User: The target is a bacterial GAF domain-containing protein.

Target sequence: MQGRNAFALSGIQEGRESLRVERGLLQDLARRFLKRIARRVDYAWGTVYYLNREKGVLEPLAHRGEELDFIRSFSFSFGPGLSAWIAEQKKPITLRNIHHGRRHRHHPVRAFASFPILAGTVSFGTLTLGHSDPRAFNDEQCAYLERATRRFGKTLLDLVYPTL

Starting minibinder: MSEEKEKAKEEMLKIVKELAKEALFTKDLEKFLKDMKKAYKKLEKNYDKFTDTEYNTFKLSLVFGMAVFAQKQGLPPTDEFVWQVF

The predicted pose of the binder on its target:
Amino acid sequence: MQGRNAFALSGIQEGRESLRVERGLLQDLARRFLKRIARRVDYAWGTVYYLNREKGVLEPLAHRGEELDFIRSFSFSFGPGLSAWIAEQKKPITLRNIHHGRRHRHHPVRAFASFPILAGTVSFGTLTLGHSDPRAFNDEQCAYLERATRRFGKTLLDLVYPTL
Amino acid sequence: MSEEKEKAKEEMLKIVKELAKEALFTKDLEKFLKDMKKAYKKLEKNYDKFTDTEYNTFKLSLVFGMAVFAQKQGLPPTDEFVWQVF
Repeated sequence: MQGRNAFALSGIQEGRESLRVERGLLQDLARRFLKRIARRVDYAWGTVYYLNREKGVLEPLAHRGEELDFIRSFSFSFGPGLSAWIAEQKKPITLRNIHHGRRHRHHPVRAFASFPILAGTVSFGTLTLGHSDPRAFNDEQCAYLERATRRFGKTLLDLVYPTL
Repeated sequence: MSEEKEKAKEEMLKIVKELAKEALFTKDLEKFLKDMKKAYKKLEKNYDKFTDTEYNTFKLSLVFGMAVFAQKQGLPPTDEFVWQVF
């Protein structure tokens, strides 16, 4: 059981919240997840965001692919509002053929996808992917990505809330 | 000059953050669509003040916010609907 390798526990007195898992382990799992899905789905960049429930924001755990400085500076432009929306919405968002006017040629993001990382009703965050190919993330790839993120969510659930 | 570009970036970041909140909480659909179109026009007006990366980030944030809005309203978050705004 992956949840028994390493994690930190806190705040169990009042059933409030926080079973804290060691961040380094979460980052490792997220990096491996990004690498694994890259074998099936081509993406130019991908980021796994972890839902920090104490702050009500998404925090990056891992990134793979093109280093887009704006992702770290502006991903939080989605802000607490979108973080709360993602935490409560259980459906992916996939946008293809994104138009950029005068910058349309060579635009680094012509397709974008966001997949909530779920285990049952529990949300751990979201997987975001981008590509310069406007046809990226077709329906078959999105079906795979949804299944893969559900499996990753189960892994996180088992780690954070190990079976007694 | 560099100051002008930084000011444009800061203004656009603030606009995107407010639109993200509006997309989730507004009850005024027409106002949100108007605000979104206004933000897009401002992004295009300031085209030359942004790097390709900055422009792409702001555009993606607006497009994603539009998709979130569509899902919340029970509207199809499809490329066709989203592109009507842009």

All structures and outcomes here are computed predictions, not experimental measurements. How does the binder fare with Y47K, T57I and V68I?

Expert: This mutant is a poorer predicted binder than the start. The original residues rest against target R103, F70 and W85, respectively. The mutant cannot be placed reliably, so the cause is unclear.

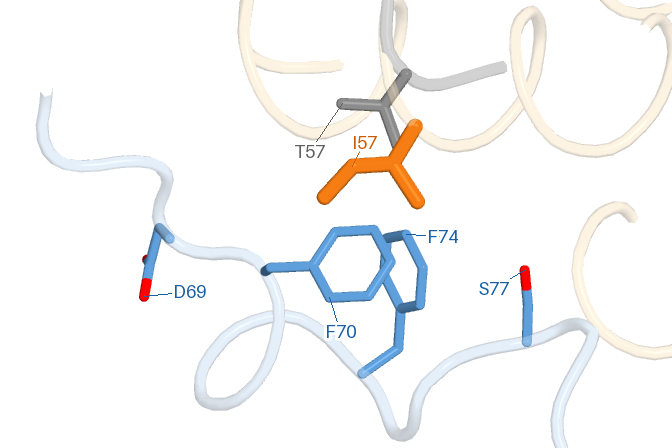
Binder swap T57I near target F70 and F74, with the old side chain gray, the new one orange and target residues blue. Each close-up shows one of several predicted models, with close polar atoms joined by dashes; only those that persist from model to model count as bonds in the text.

User: What about L60K with Q71Y?

Expert: It scores far below the start, with no dependable pose. Binder L60 sits against target W45, V109 and F112, and Q71 against target I93. Putting lysine's charge among those nonpolar groups is plausibly costly.

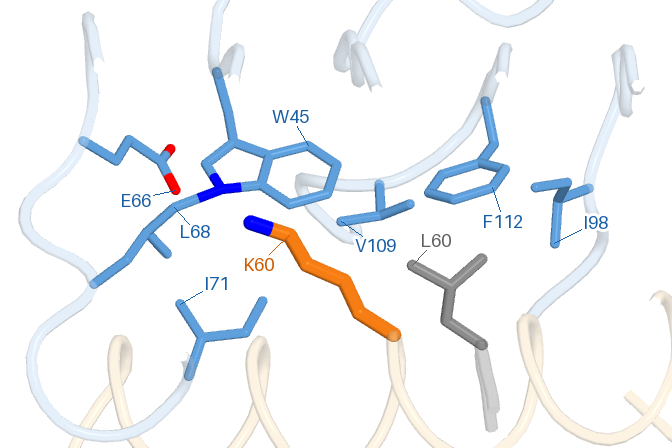
L60K near target W45, V109 and F112.

User: And K9F with L24W?

Expert: The calculation disfavors it. Neither residue at binder position 9 makes lasting contact. At 24, tryptophan keeps target W85 and trades G81 for A84 and E88, while binder L60 loses target V109. These shifts offer no clear explanation.

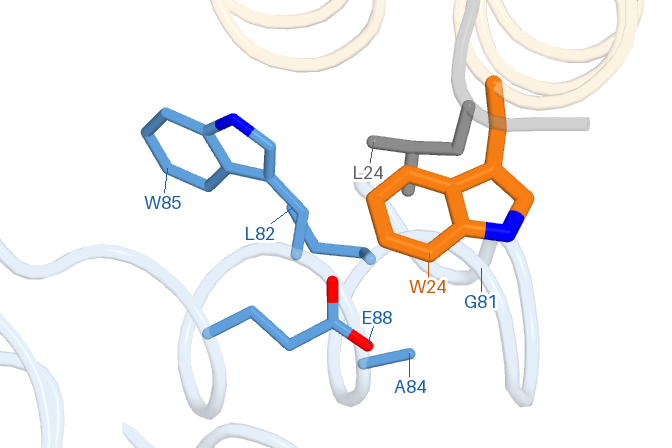
L24W near target A84, W85 and E88.

User: Y47E and A67L?

Expert: They come out behind in the prediction. Binder E47 keeps target R103 and adds a backbone hydrogen bond to H104, and binder L67 reaches beyond target I93 to L95 and F112. However, binder L24 loses target G81 and binder F64 loses target L82, so the larger leucine may displace helix 3.

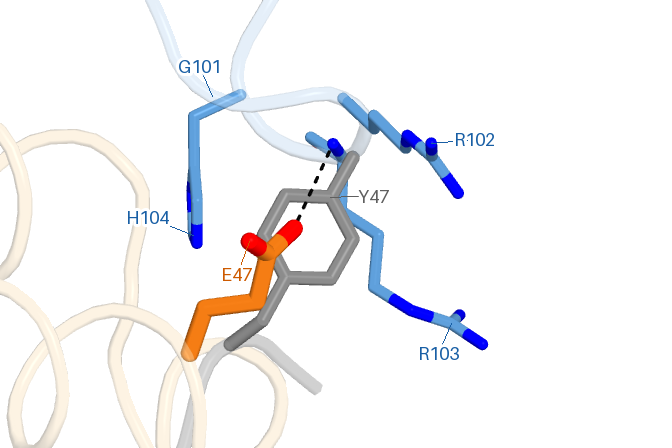
Y47E near target R103 and H104.

User: What do D52R and A67Y do?

Expert: The pair is predicted to be harmful, and its placement is uncertain. Binder D52 has no stable contact to lose, while A67 lies against target I93, where tyrosine may be too bulky.

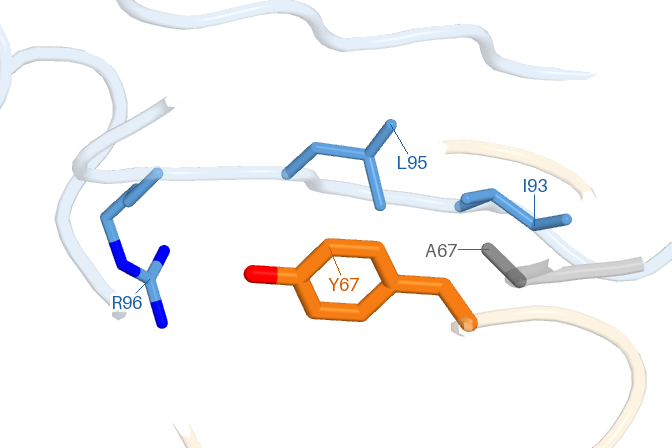
A67Y near target I93 and L95.

User: How about Y47E, T53S and L60E?

Expert: This mutant scores below the start and finds no reliable pose. The replaced residues touch target R103, F70 and the W45/V109/F112 patch, respectively. With lysine and glutamate both appearing in losing mutants, binder position 60 seems to dislike charge.

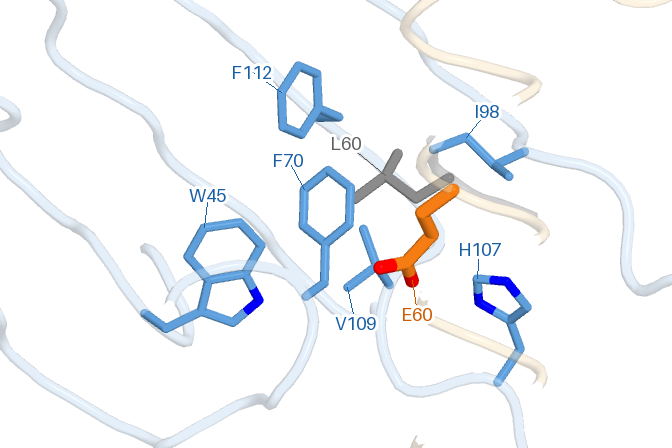
L60E near target W45, V109 and F112.

User: V16L, A67M and Q71A?

Expert: The result is a poorer predicted binder, with no trustworthy geometry. Binder V16 only grazes target S77, but A67 and Q71 both meet target I93, so disturbing them together may matter.

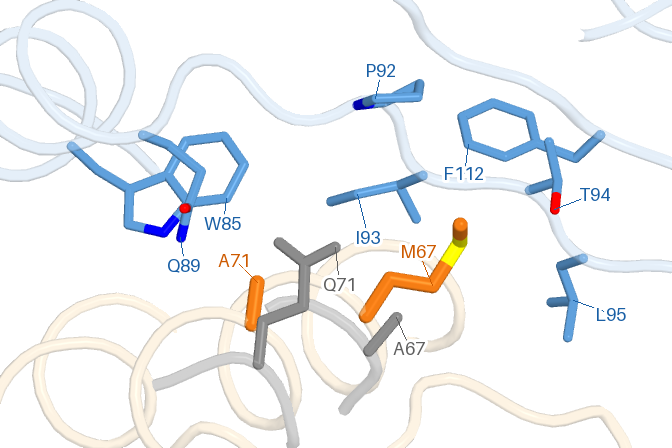
A67M and Q71A near target W85, I93 and L95.

User: What happens with Y47R and F64S?

Expert: The calculation strongly disfavors them and settles on no clear pose. Binder F64 nestles among target L82, I93, F112 and S114, a space serine may be too short to fill. Arginine at binder position 47 could also repel target R103.

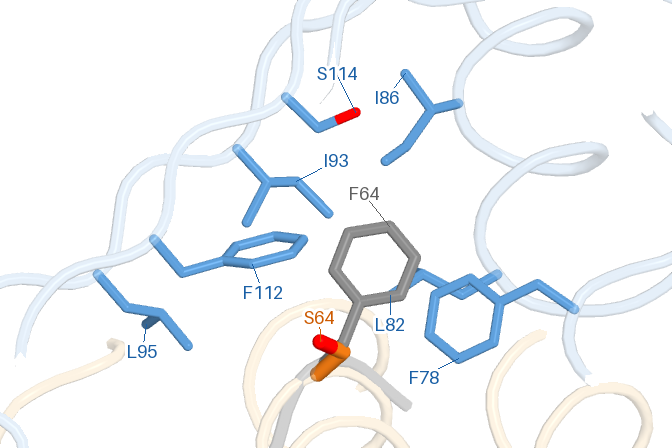
F64S near target L82, I93, F112 and S114.

User: And A20D, E44L and A67P?

Expert: They score below the start. At binder position 20, aspartate keeps target L82 but loses F78, and the new L44 only brushes target R103. Binder P67 adds target L95 to I93, but proline may strain helix 3. Binder T57 also loses target F70.

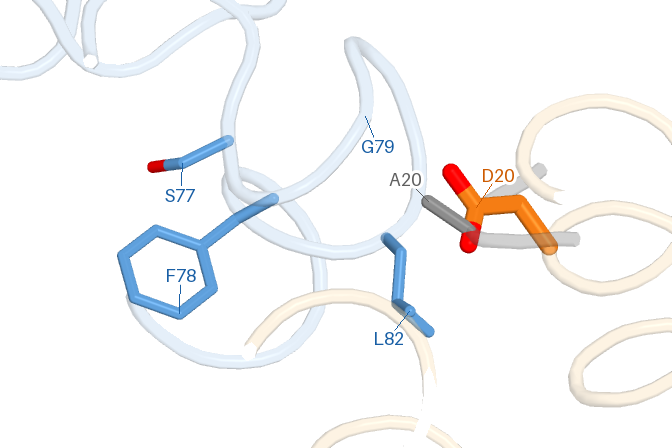
A20D near target F78 and L82.

User: F25Q with W83N?

Expert: This mutant comes out ahead in the prediction and becomes the running best. Binder position 25 has no lasting contact either way. In helix 4, asparagine keeps tryptophan's hydrogen bond to the target N97 backbone and adds another to that of H99. A small amide plausibly suits this loop, though F25Q may contribute too.

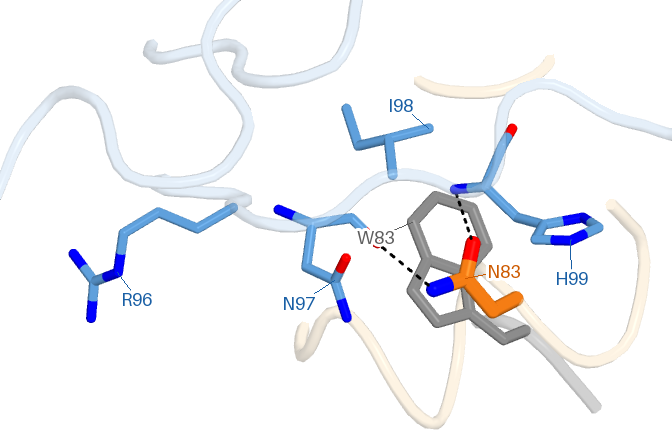
W83N near target N97, I98 and H99.

User: On that design, what about Y47E and L60M?

Expert: The pair is predicted to be helpful and is carried forward. Binder E47 replaces tyrosine's backbone hydrogen bonds with salt bridges to target R103 and R105. Flexible, nonpolar M60 keeps target F112 and exchanges W45 for F70 and V109. Y47E also appears in earlier losing mutants, so its effect may depend on its partners.

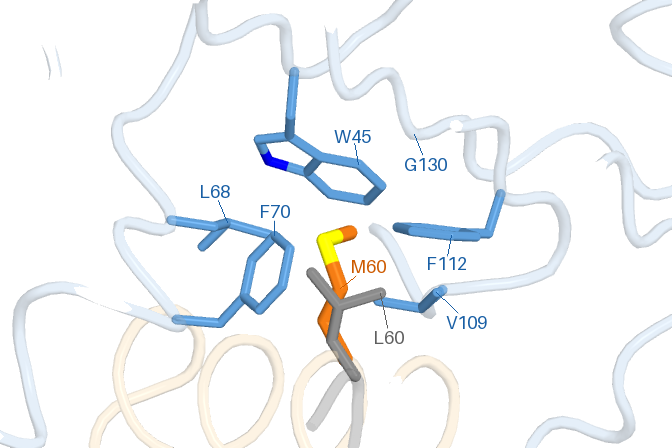
L60M near target F70, V109 and F112.

User: F50Y and K59W?

Expert: They score far below the running best. Binder K59 hydrogen-bonds to the backbone of target H99 and V109. Tryptophan lies against target I98, H100 and V109 without those bonds, a likely cost. Binder position 50 also loses its faint contact with target R105.

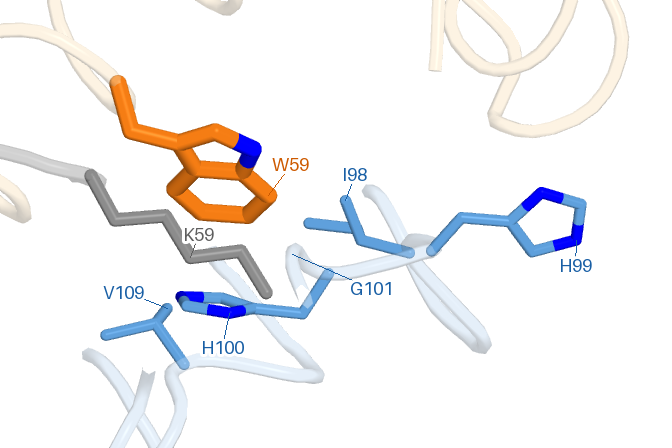
K59W near target I98, H99, H100 and V109.

User: How do Y40R and T57N compare?

Expert: They come out behind in the prediction. Binder N57 stays against target F70 and gains hydrogen bonds to the D69 and F70 backbone. But arginine loses binder Y40's bond to the target G101 backbone, and binder D52 loses its salt bridge to target R105, which may outweigh the gains.

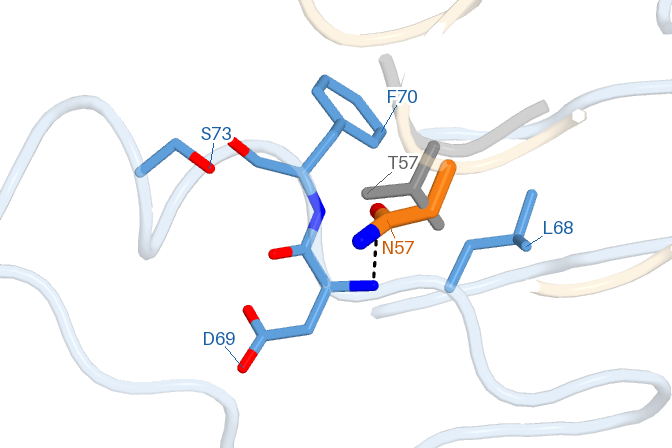
T57N near target D69 and F70.

User: What about L24F, T53D and F64Q?

Expert: The calculation favors this mutant, making it the running best. Binder F24 keeps target G81 and W85, gives up L82 and spreads over P80, A84 and E88. Binder D53 replaces threonine's bond to target E66 with hydrogen bonds to H63 and the E66 and E67 backbone. Binder Q64 keeps only L82 and F112 of phenylalanine's target partners, so the gain may arise elsewhere, though no swap is tested alone.

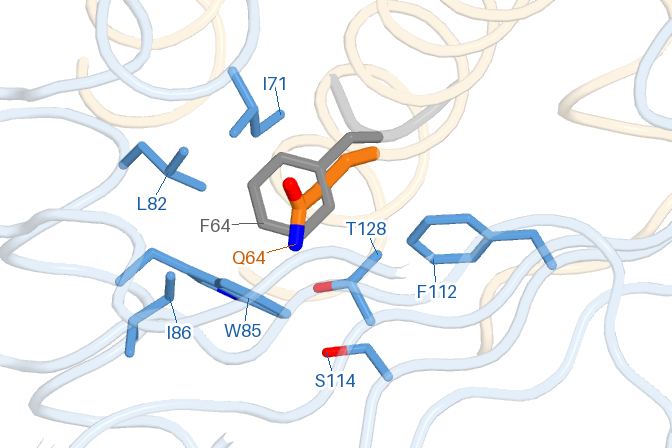
F64Q near target L82, W85 and F112.

User: K45R, F50Y and M60L?

Expert: This is a poorer predicted binder than the running best. Binder position 45 stays clear of the target, and Y50 gains a backbone hydrogen bond to target H106. Leucine at 60 picks up target W45 but loses T128 and L129, suggesting that methionine's reach is useful.

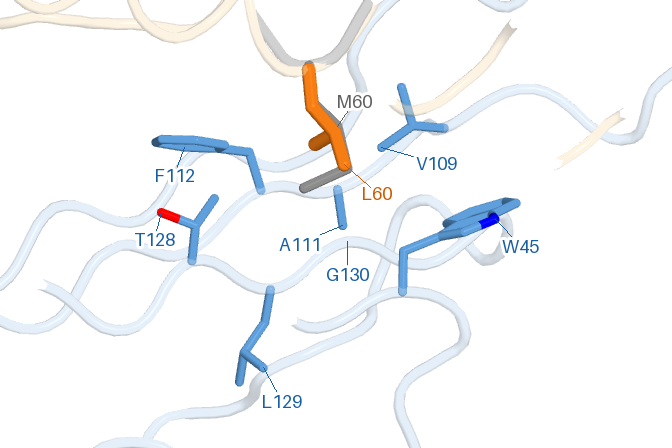
M60L near target W45, F112, T128 and L129.

User: And A20V with Q25Y?

Expert: They are predicted to be harmful. Binder position 20 goes from skimming target G81 and L82 to resting on F76. Position 25 leaves target P80 and only grazes G79. Binder F24 loses target P80 and A84, so the larger residues may shift helix 1.

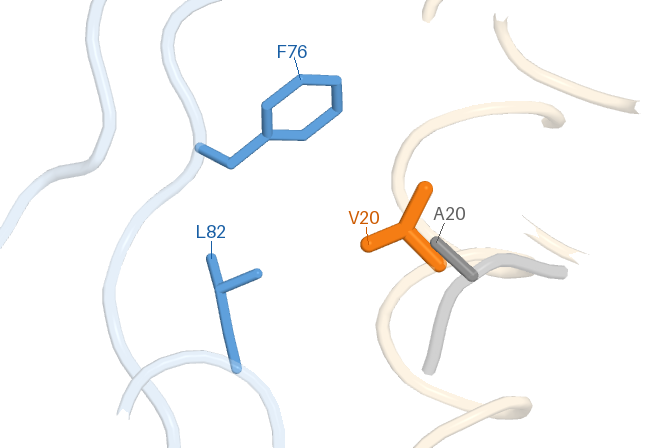
A20V near target F76 and L82.

User: L13V and V68I?

Expert: They are predicted to be harmless, scoring about level with the running best, which stays. The shorter binder V13 keeps target S73 but loses F74, and I68 meets target W85 as valine does. New helix 1 contacts with target F76 and F78 may offset those that binder F24 loses.

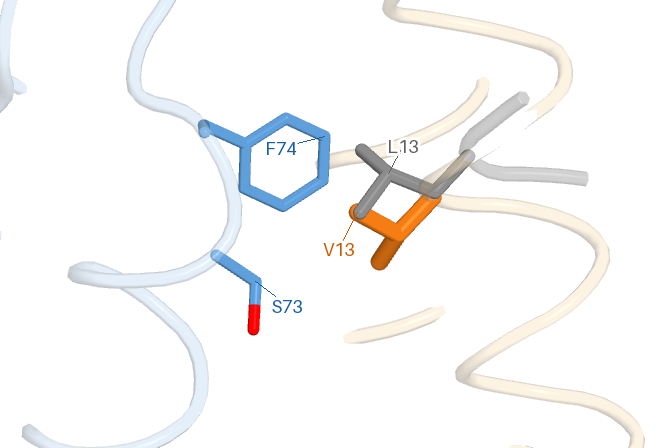
L13V near target S73 and F74.

User: Which design is best overall?

Expert: The one carrying L24F, F25Q, Y47E, T53D, L60M, F64Q and W83N. It is a far better predicted binder than the start, with a confidently modelled interface.

Final sequence: MSEEKEKAKEEMLKIVKELAKEAFQTKDLEKFLKDMKKAYKKLEKNEDKFTDDEYNTFKMSLVQGMAVFAQKQGLPPTDEFVNQVF

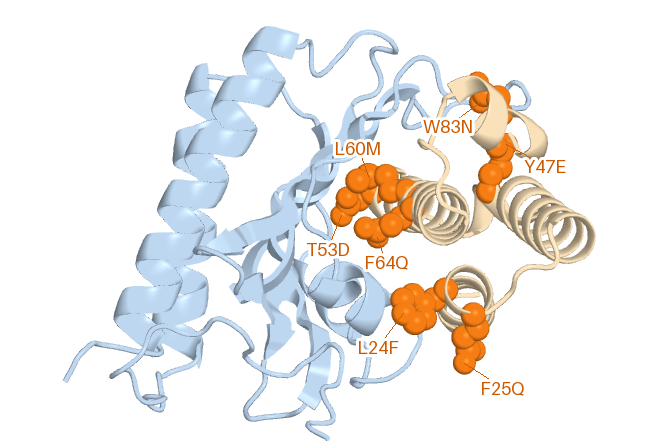
The final complex, with the target pale blue, the binder pale orange and side chains that differ from the start as orange spheres.

User: What does this target want from a binder?

Expert: The predictions favor a nonpolar center on binder helix 3, with M60 reaching target V109, F112 and T128, V63 on I98, and a small A67 on I93. Position 64 accepts phenylalanine or glutamine against target L82 and F112. Binder F24 and valine or isoleucine at 68 cover target W85.

Around this center, they favor polar side chains that bond to target loop backbone: binder K59 and N83 at H99, D53 at E66 and E67, and K17 at S73 and S75. Binder E47 lies beside the target's basic loop, although it finally contacts H106 rather than forming salt bridges.

Disfavored mutants carry charge at binder position 60, tryptophan at 59 or 24, serine at 64, or replacements for A20 or A67. Since swaps always come in groups, these preferences remain inferences.